# Designing a minibinder against shikimate kinase

Target, shikimate kinase from the Microgenomates group: MNIVLIGMRGAGKTTVAKLLSKKLQKEVLETDDFIAKKAGMTIAEIVLMKGWDYFRDVETEVIADISKKDNVIISCGGGVVIRPKNIDLLKQNGKIFWLQVSVATLLNRIGHDQNRPSLTGKPQKEDMEETLKKRYTLYKNASNVSIDTEKLTKKEVAQKIIDSLWK

Starting binder, 76 residues: MSAEEEHERILRNGASFVSEELEEYEAMGYAIPSDDEGLKLVLAEFPILAKMFKPEELLEAVRKERARRRRERAAQ

A model of the two together, with the target as the first chain:
């Protein structure tokens, strides 16, 4: 059975995947790396030259191939949930974990990154709530297990995933 | 497809890419004060956009796409 990680950028998927790989002695497969390799160009280049539909088609092909593997950790791009077929494929031999973070936690993590420009405005409450609701609904419906990471270390998140595998 | 038509297609793809990145920022809680400031953020992270498009041209395409997405959300 595969361990599948989904969630927004900044949720800690890559770090948690590395911790799980160490603990469980399982390989980590980053779907975006396979997409870029299959297309022969970066994710941004794929979208610019071929469009989102083409990117999603390549993503689905990569998911179809990777989901047939066994005993791997699959770290997915943030948009993997847009196509229900991707989720159906991943669930055939995998358990999907949503690494859930709050808006406040994401802002705090980004605010400590000195390499990113600072924004001066505050988000409009209505726009922020609508964007979050759309994203959360997609992740919630796609996942088998939701892990609220707000007050957990990456090690504690990894341990919660391991504990859930034995149920 | 003519060279002009191909350029317009790639420009629309670029506008869609920038708009998606800005929605990621909004989902993370960033306020995007204007499409111009938003584009500056995305250009800093993805310099290929500045290589492929004049900033003024991309900004106009981004404004159109962002307005379209806002109208689409309001209709739901």
């Amino acid at each position: 059975m595969n361990i599948v990680l989904i969630g927004m950028r900044g949720a800690g998927k890559t770090t948690v995947a590395k911790l799980l790989s160490k603990k469980l002695q399982k390989e980590v497969l980053e779907t975006d790396d396979f997409i870029a390799k299959k297309a022969g160009m970066t994710i941004a280049e794929i979208v610019l030259m071929k469009g989102w539909d083409y990117f999603r088609d390549v993503e689905t092909e990569v998911i179809a191939d990777i989901s047939k593997k066994d005993n791997v950790i699959i770290s997915c791009g943030g948009g993997v949930v847009i196509r229900p077929k991707n989720i159906d494929l991943l669930k055939q031999n995998g358990k999907i974990f949503w690494l859930q973070v709050s808006v406040a936690t994401l802002l705090n993590r980004i605010g400590h990154d000195q390499n990113r420009p600072s924004l001066t405005g505050k988000p409009q409450k209505e726009d922020m709530e609508e964007t979050l609701k759309k994203r959360y609904t997609l992740y919630k419906n796609a996942s088998n297990v939701s892990i609220d990471t707000e007050k957990l270390t990456k090690k504690e998140v990894a341990q919660k995933i391991i504990d859930s595998l034995w149920k | 497809m003519s060279a002009e038509e191909e350029h317009e297609r790639i420009l629309r793809n670029g506008a869609s890419f920038v708009s998606e990145e800005l929605e990621e920022y909004e989902a993370m809680g960033y306020a995007i004060p204007s499409d111009d400031e938003g584009l500056k953020l995305v250009l800093a992270e993805f310099p290929i956009l500045a290589k492929m498009f004049k900033p003024e041209e991309l900004l106009e395409a981004v404004r159109k796409e962002r307005a379209r997405r806002r109208r689409e959300r309001a209709a739901q």

The site includes a helical stretch of the target bearing A44, L48, M49 and W52, the loop residues R9 and R116, and further helical residues such as I110 and R135. The binder meets it with three helices and their connecting loops. Every structure and change in binding described here comes from computation rather than measurement.

## Candidate 1: M28->F, G29->Y and I48->N

Binder M28 grazes target R9 and its surroundings, G29 lies near target M128, and I48 rests against target E45 and L48. The predicted outcome of these substitutions is a large loss of binding, with no reliable pose. The new rings may crowd the site, or asparagine may be too polar for target L48.

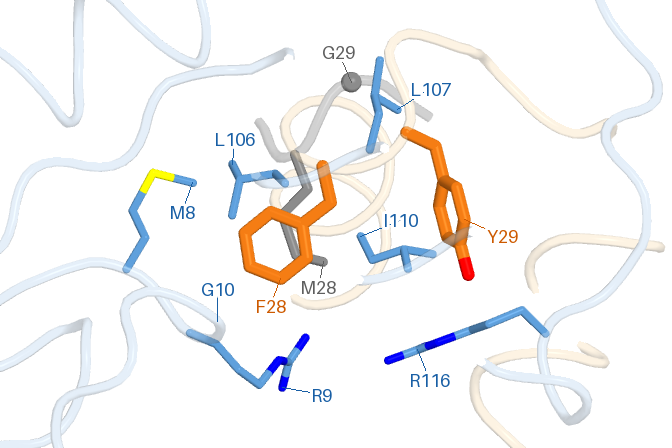
M28->F and G29->Y near target R9, L107 and I110, with old side chains gray, new ones orange and target residues blue. These views use one predicted model apiece and draw its polar contacts as dashes; the discussion ignores those that don't recur across predictions.

## Candidate 2: N13->W

Binder N13, in helix 1, lies against target L48 and hydrogen-bonds to its backbone. Tryptophan here is predicted to strongly disfavor complex formation. The binder cannot be placed with confidence, plausibly because the bulky ring cannot fit where the small amide does.

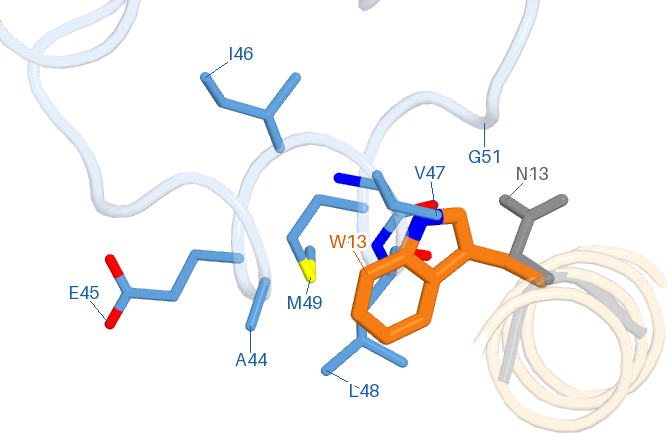
N13->W near target V47, L48 and M49, laid onto the earlier design's pose.

## Candidate 3: A27->Q, G29->D and Y30->T

Binder A27 and G29 only skim the target, while Y30, in the loop after helix 1, leans on target I110. The predicted effect on binding is strongly unfavorable, and no dependable pose emerges. Losing the ring could matter, as could losing a glycine that may help the chain turn.

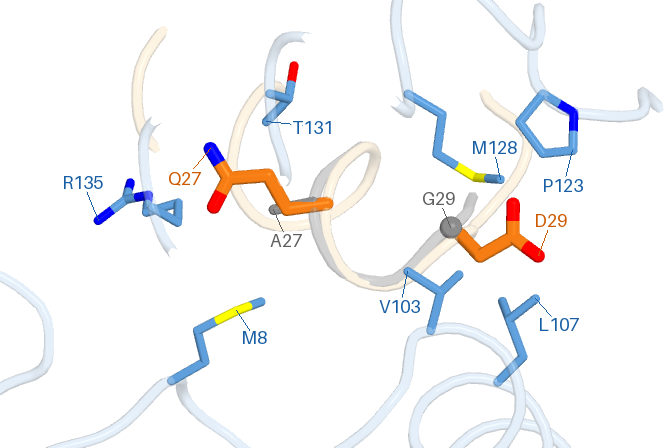
A27->Q and G29->D near target L107, M128 and T131, laid onto the earlier design's pose.

## Candidate 4: E24->R

Binder E24, in helix 1, forms a salt bridge with target R135. Engineered into the best design so far, arginine is predicted to loosen binding greatly. The pose becomes uncertain, probably because a positive side chain now faces the target's arginines.

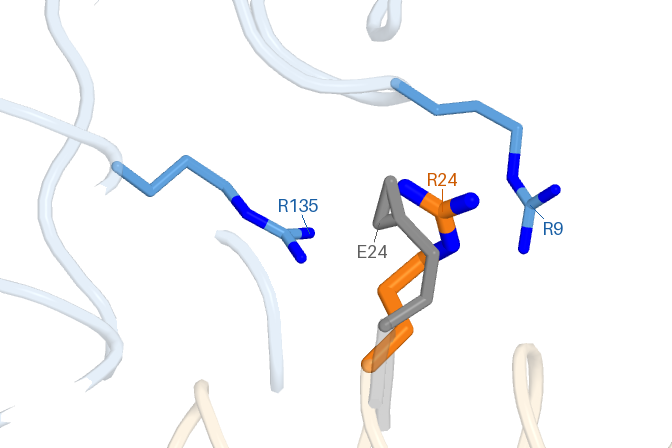
E24->R beside target R9 and R135.

## Candidate 5: A31->G and I48->P

Binder A31 sits on target P123, and I48, in helix 3, on target E45 and L48. The pair is predicted to make a looser binder. G31 only brushes the target and P48 keeps no stable contact, although new interactions appear, including a salt bridge from binder R73 to target D127. Lost packing may outweigh these gains.

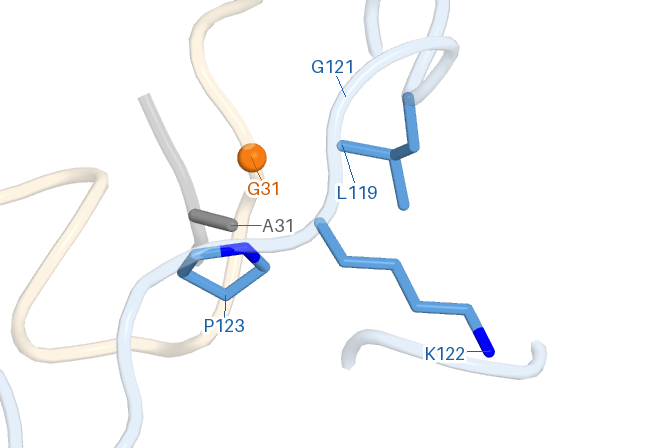
A31->G beside target L119, G121, K122 and P123.

## Candidate 6: S16->G, Y30->F and F46->Y

Binder S16 hydrogen-bonds to target W52, while Y30 contacts target I110 and the loop residue F46 contacts target A44. The computed outcome is a loss of binding. G16 reaches W52 through its backbone, F30 shifts to target L107 and L119, and Y46 stays on A44. Glycine may destabilize helix 1, but the three effects cannot be separated.

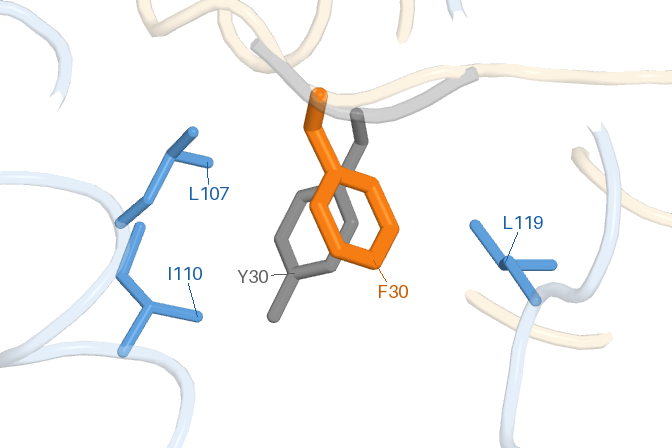
Y30->F beside target L107, I110 and L119.

## Candidate 7: E21->D and F46->Y

Binder E21, in helix 1, pairs with target R9, and F46 rests on target A44. Together the substitutions are predicted to favor complex formation, and this becomes the best design so far. Both contacts persist and binder E24 gains a salt bridge to R9, although binder M52 leaves target L48. The shorter aspartate may let both acids share the arginine, but neither substitution is tested alone.

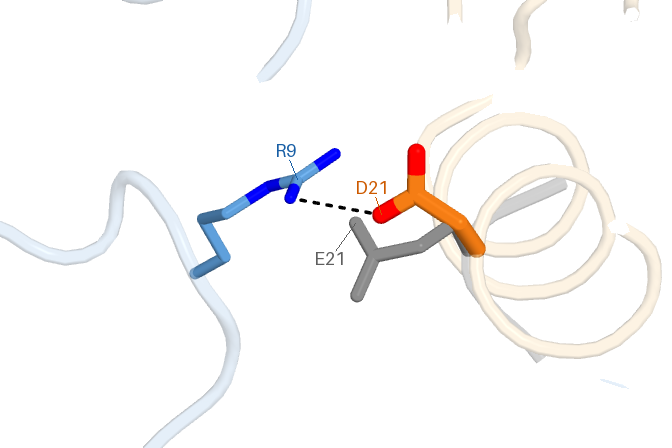
E21->D beside target R9.

## Candidate 8: F53->I

Binder F53, just after helix 3, now only grazes target L48. Isoleucine has essentially no predicted effect on binding and is not kept. Its contact is equally faint, suggesting that the ring adds little here.

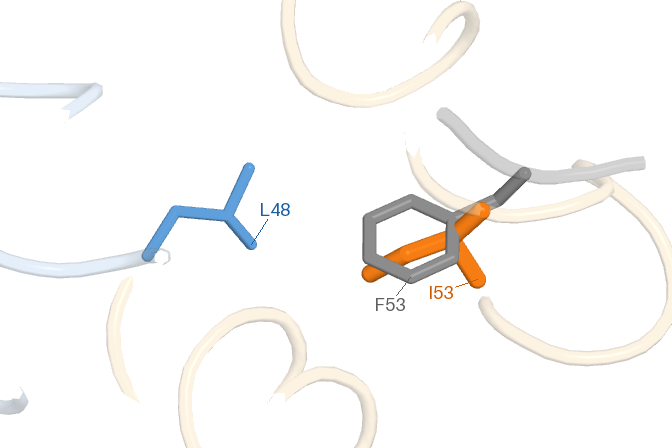
F53->I beside target L48.

## Candidate 9: Y25->M and E37->A

Binder Y25, in helix 1, now lies against target R9 and hydrogen-bonds to it, whereas E37, in helix 2, has no lasting target contact. The pair is predicted to loosen binding sharply, leaving no trustworthy pose. Losing the tyrosine's ring and hydroxyl is the likelier cause, though E37->A may contribute.

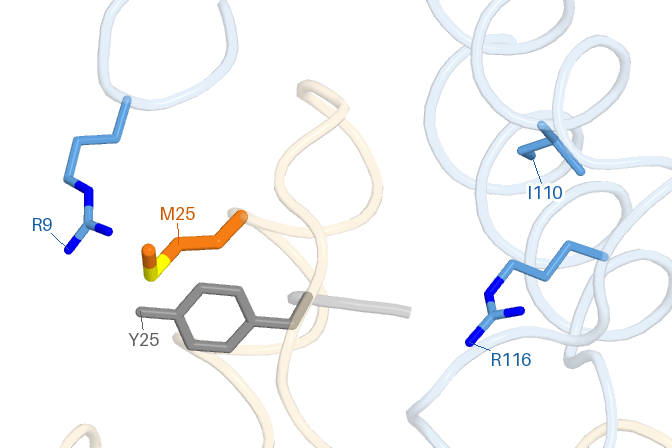
Y25->M near target R9, I110 and R116.

## Candidate 10: F17->E and F53->M

Binder F17, in helix 1, covers target A44 and V47, while F53 brushes target L48. The result is expected to be a far looser binder, and its placement is uncertain. Since position 53 tolerates isoleucine, suspicion falls on F17->E, which puts a charge against a nonpolar patch.

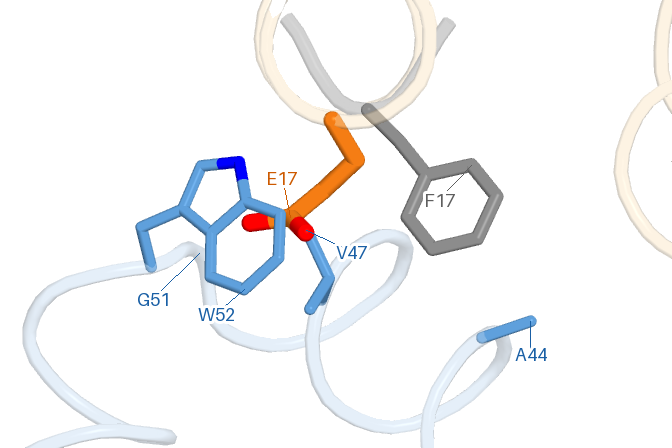
F17->E near target A44, V47 and W52, laid onto the earlier design's pose.

## Candidate 11: Y25->V and M28->E

Binder Y25 engages target R9, and M28 now nestles against target R9, L106 and I110. The predicted outcome is a large loss of binding. E28 gains a salt bridge with R9 but gives up the nonpolar contacts, V25 scarcely reaches the target, and binder E45 loses its bridge to target R116. The new charge pair apparently cannot replace what is lost.

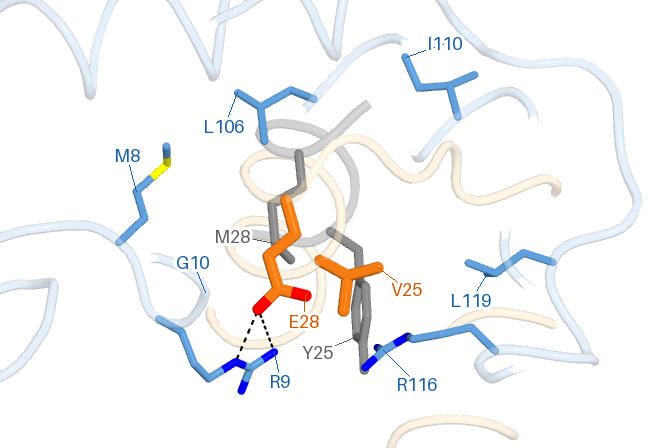
M28->E and Y25->V near target R9, L106, I110 and R116.

## Candidate 12: A31->G

Binder A31 now lies along target G121, K122 and P123. Glycine is predicted to leave complex formation about unchanged and is not kept. Its contacts fade, so the methyl group seems dispensable. This points to I48->P as the problem in candidate 5, although the background differs.

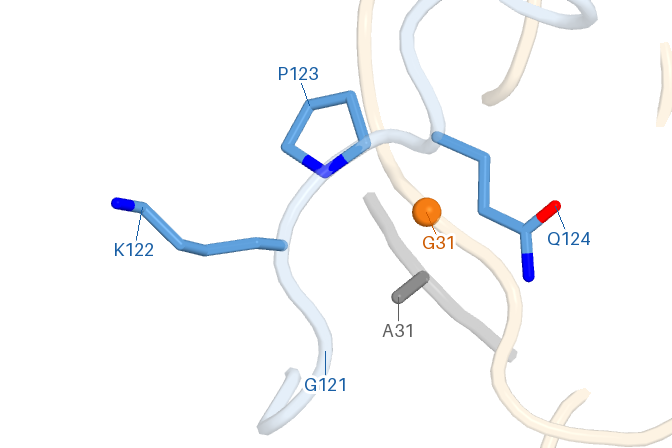
A31->G beside target G121, K122, P123 and Q124.

## Candidate 13: E26->I, A31->V and F53->L

Binder E26, in helix 1, skims target M128, A31 lies along target G121 to P123, and F53 grazes target L48. The predicted effect on binding is favorable, and all three substitutions are carried forward. I26 packs against M128, V31 moves to target S118 and L119, and L53 stays peripheral.

The backbone of binder I32 gains a hydrogen bond to target Q124, and binder I10 and M52 reach L48, while some contacts with target L119 and R116 disappear. Better nonpolar packing may explain the gain, though no single substitution can be credited.

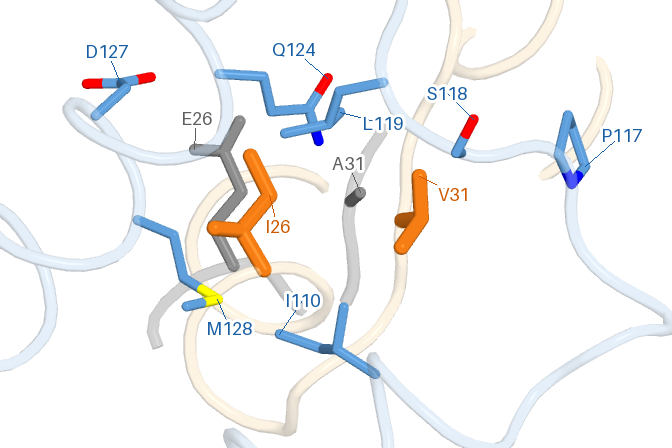
A31->V and E26->I near target S118, L119 and M128, with the old binder laid onto the new pose.

## Candidate 14: S16->T and Q76->E

Binder S16 hydrogen-bonds to target W52, and the terminal Q76 to target K134. Introduced into the best design so far, the pair is predicted to loosen binding. T16 keeps its hydrogen bond and E76 forms a salt bridge with K134, so the contacts do not explain the loss.

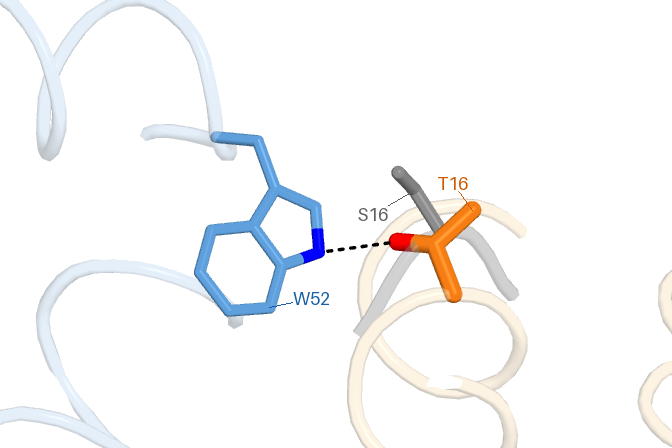
S16->T beside target W52.

## Candidate 15: L49->V

Binder L49, in helix 3, presses on target L48. Valine is predicted to make a tighter binder and is carried forward. It still touches L48, and binder F17 now reaches that leucine too, while binder Y46 leaves target A44. The smaller side chain may let its neighbors settle more closely around L48.

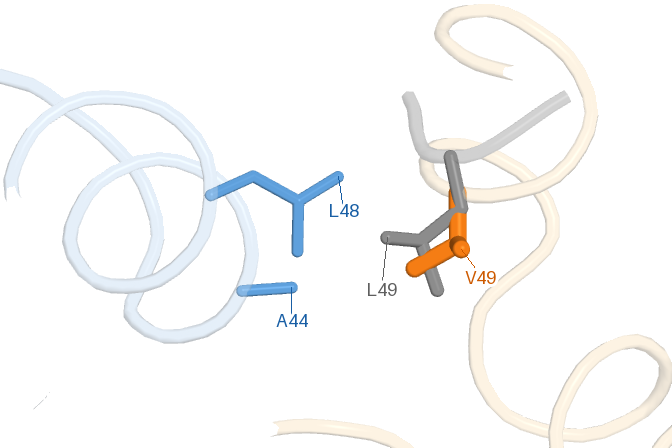
L49->V beside target A44 and L48.

## Candidate 16: P33->L

The binder's loop residue P33 makes only glancing contact with target L119 and Q124. The computed outcome of substituting leucine is a loss of binding. L33 adds little contact, binder V31 leaves L119, and binder I32 loses its hydrogen bond to Q124. Proline probably holds the loop in a shape that serves its neighbors.

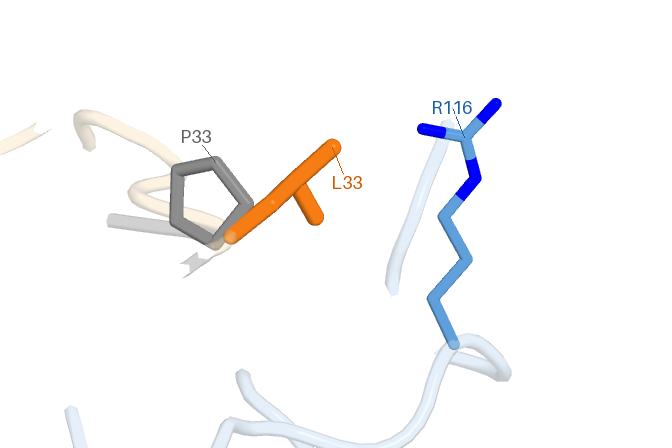
P33->L near target R116, with the old binder laid onto the new pose.

## Candidate 17: E45->K

Binder E45, in helix 2, now forms salt bridges with target R9 and R116. Lysine is predicted to strongly disfavor complex formation. No convincing pose remains, consistent with repulsion from these arginines.

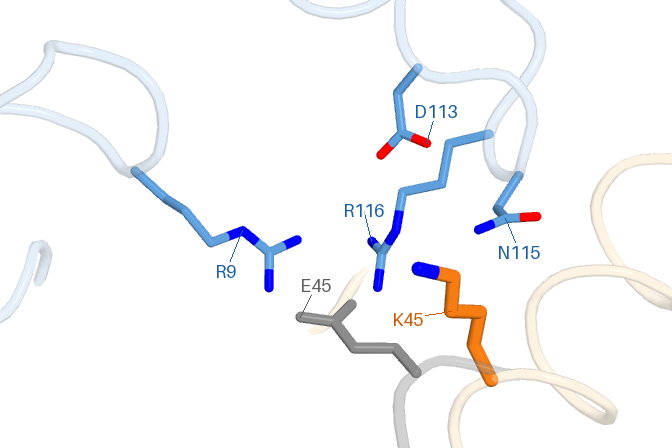
E45->K near target R9 and R116, laid onto the earlier design's pose.

## The final design

Candidate 15 is the best overall, carrying E21->D, E26->I, A31->V, F46->Y, L49->V and F53->L. It is predicted to bind far better than the starting design, and its interface is modeled with confidence.

Final binder: MSAEEEHERILRNGASFVSEDLEEYIAMGYVIPSDDEGLKLVLAEYPIVAKMLKPEELLEAVRKERARRRRERAAQ

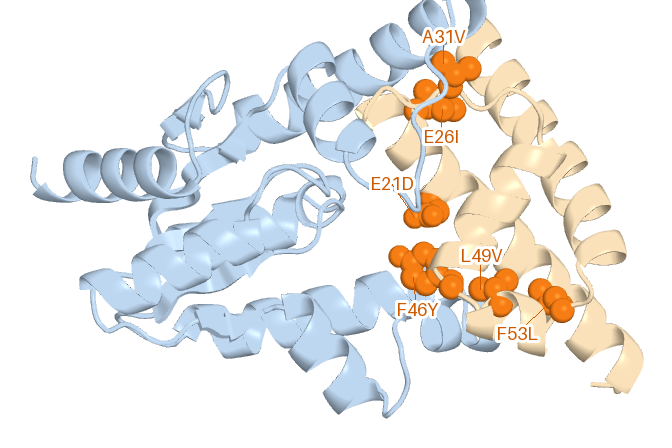
The final complex, with the target pale blue, the binder pale orange and side chains that differ from the start as orange spheres.

## What this target wants from a binder

The predictions favor acids facing the target's arginines: binder D21, E24 and E45 pair with R9, E20 and E24 with R135, and E45 with R116. Binder Y25 and Y46 add hydrogen bonds to R116 and R9, respectively.

Around target A44, V47, L48 and M49, the predictions favor a close nonpolar fit from binder I10, F17, V49 and M52, with I48 alongside. Small polar side chains suit binder positions 13 and 16, which hydrogen-bond to the L48 backbone and to W52. Binder I26, M28, Y30 and V31 cover target M128, I110 and L119, probably helped by P33 shaping the loop. Position 53 appears tolerant of different nonpolar residues.

The clearest things to avoid are positive charge at binder positions 24 and 45, tryptophan at 13 and leucine at 33. Replacing F17, Y25 or I48 also looks costly, although that evidence comes from combined substitutions. An added salt bridge does not by itself ensure better predicted binding.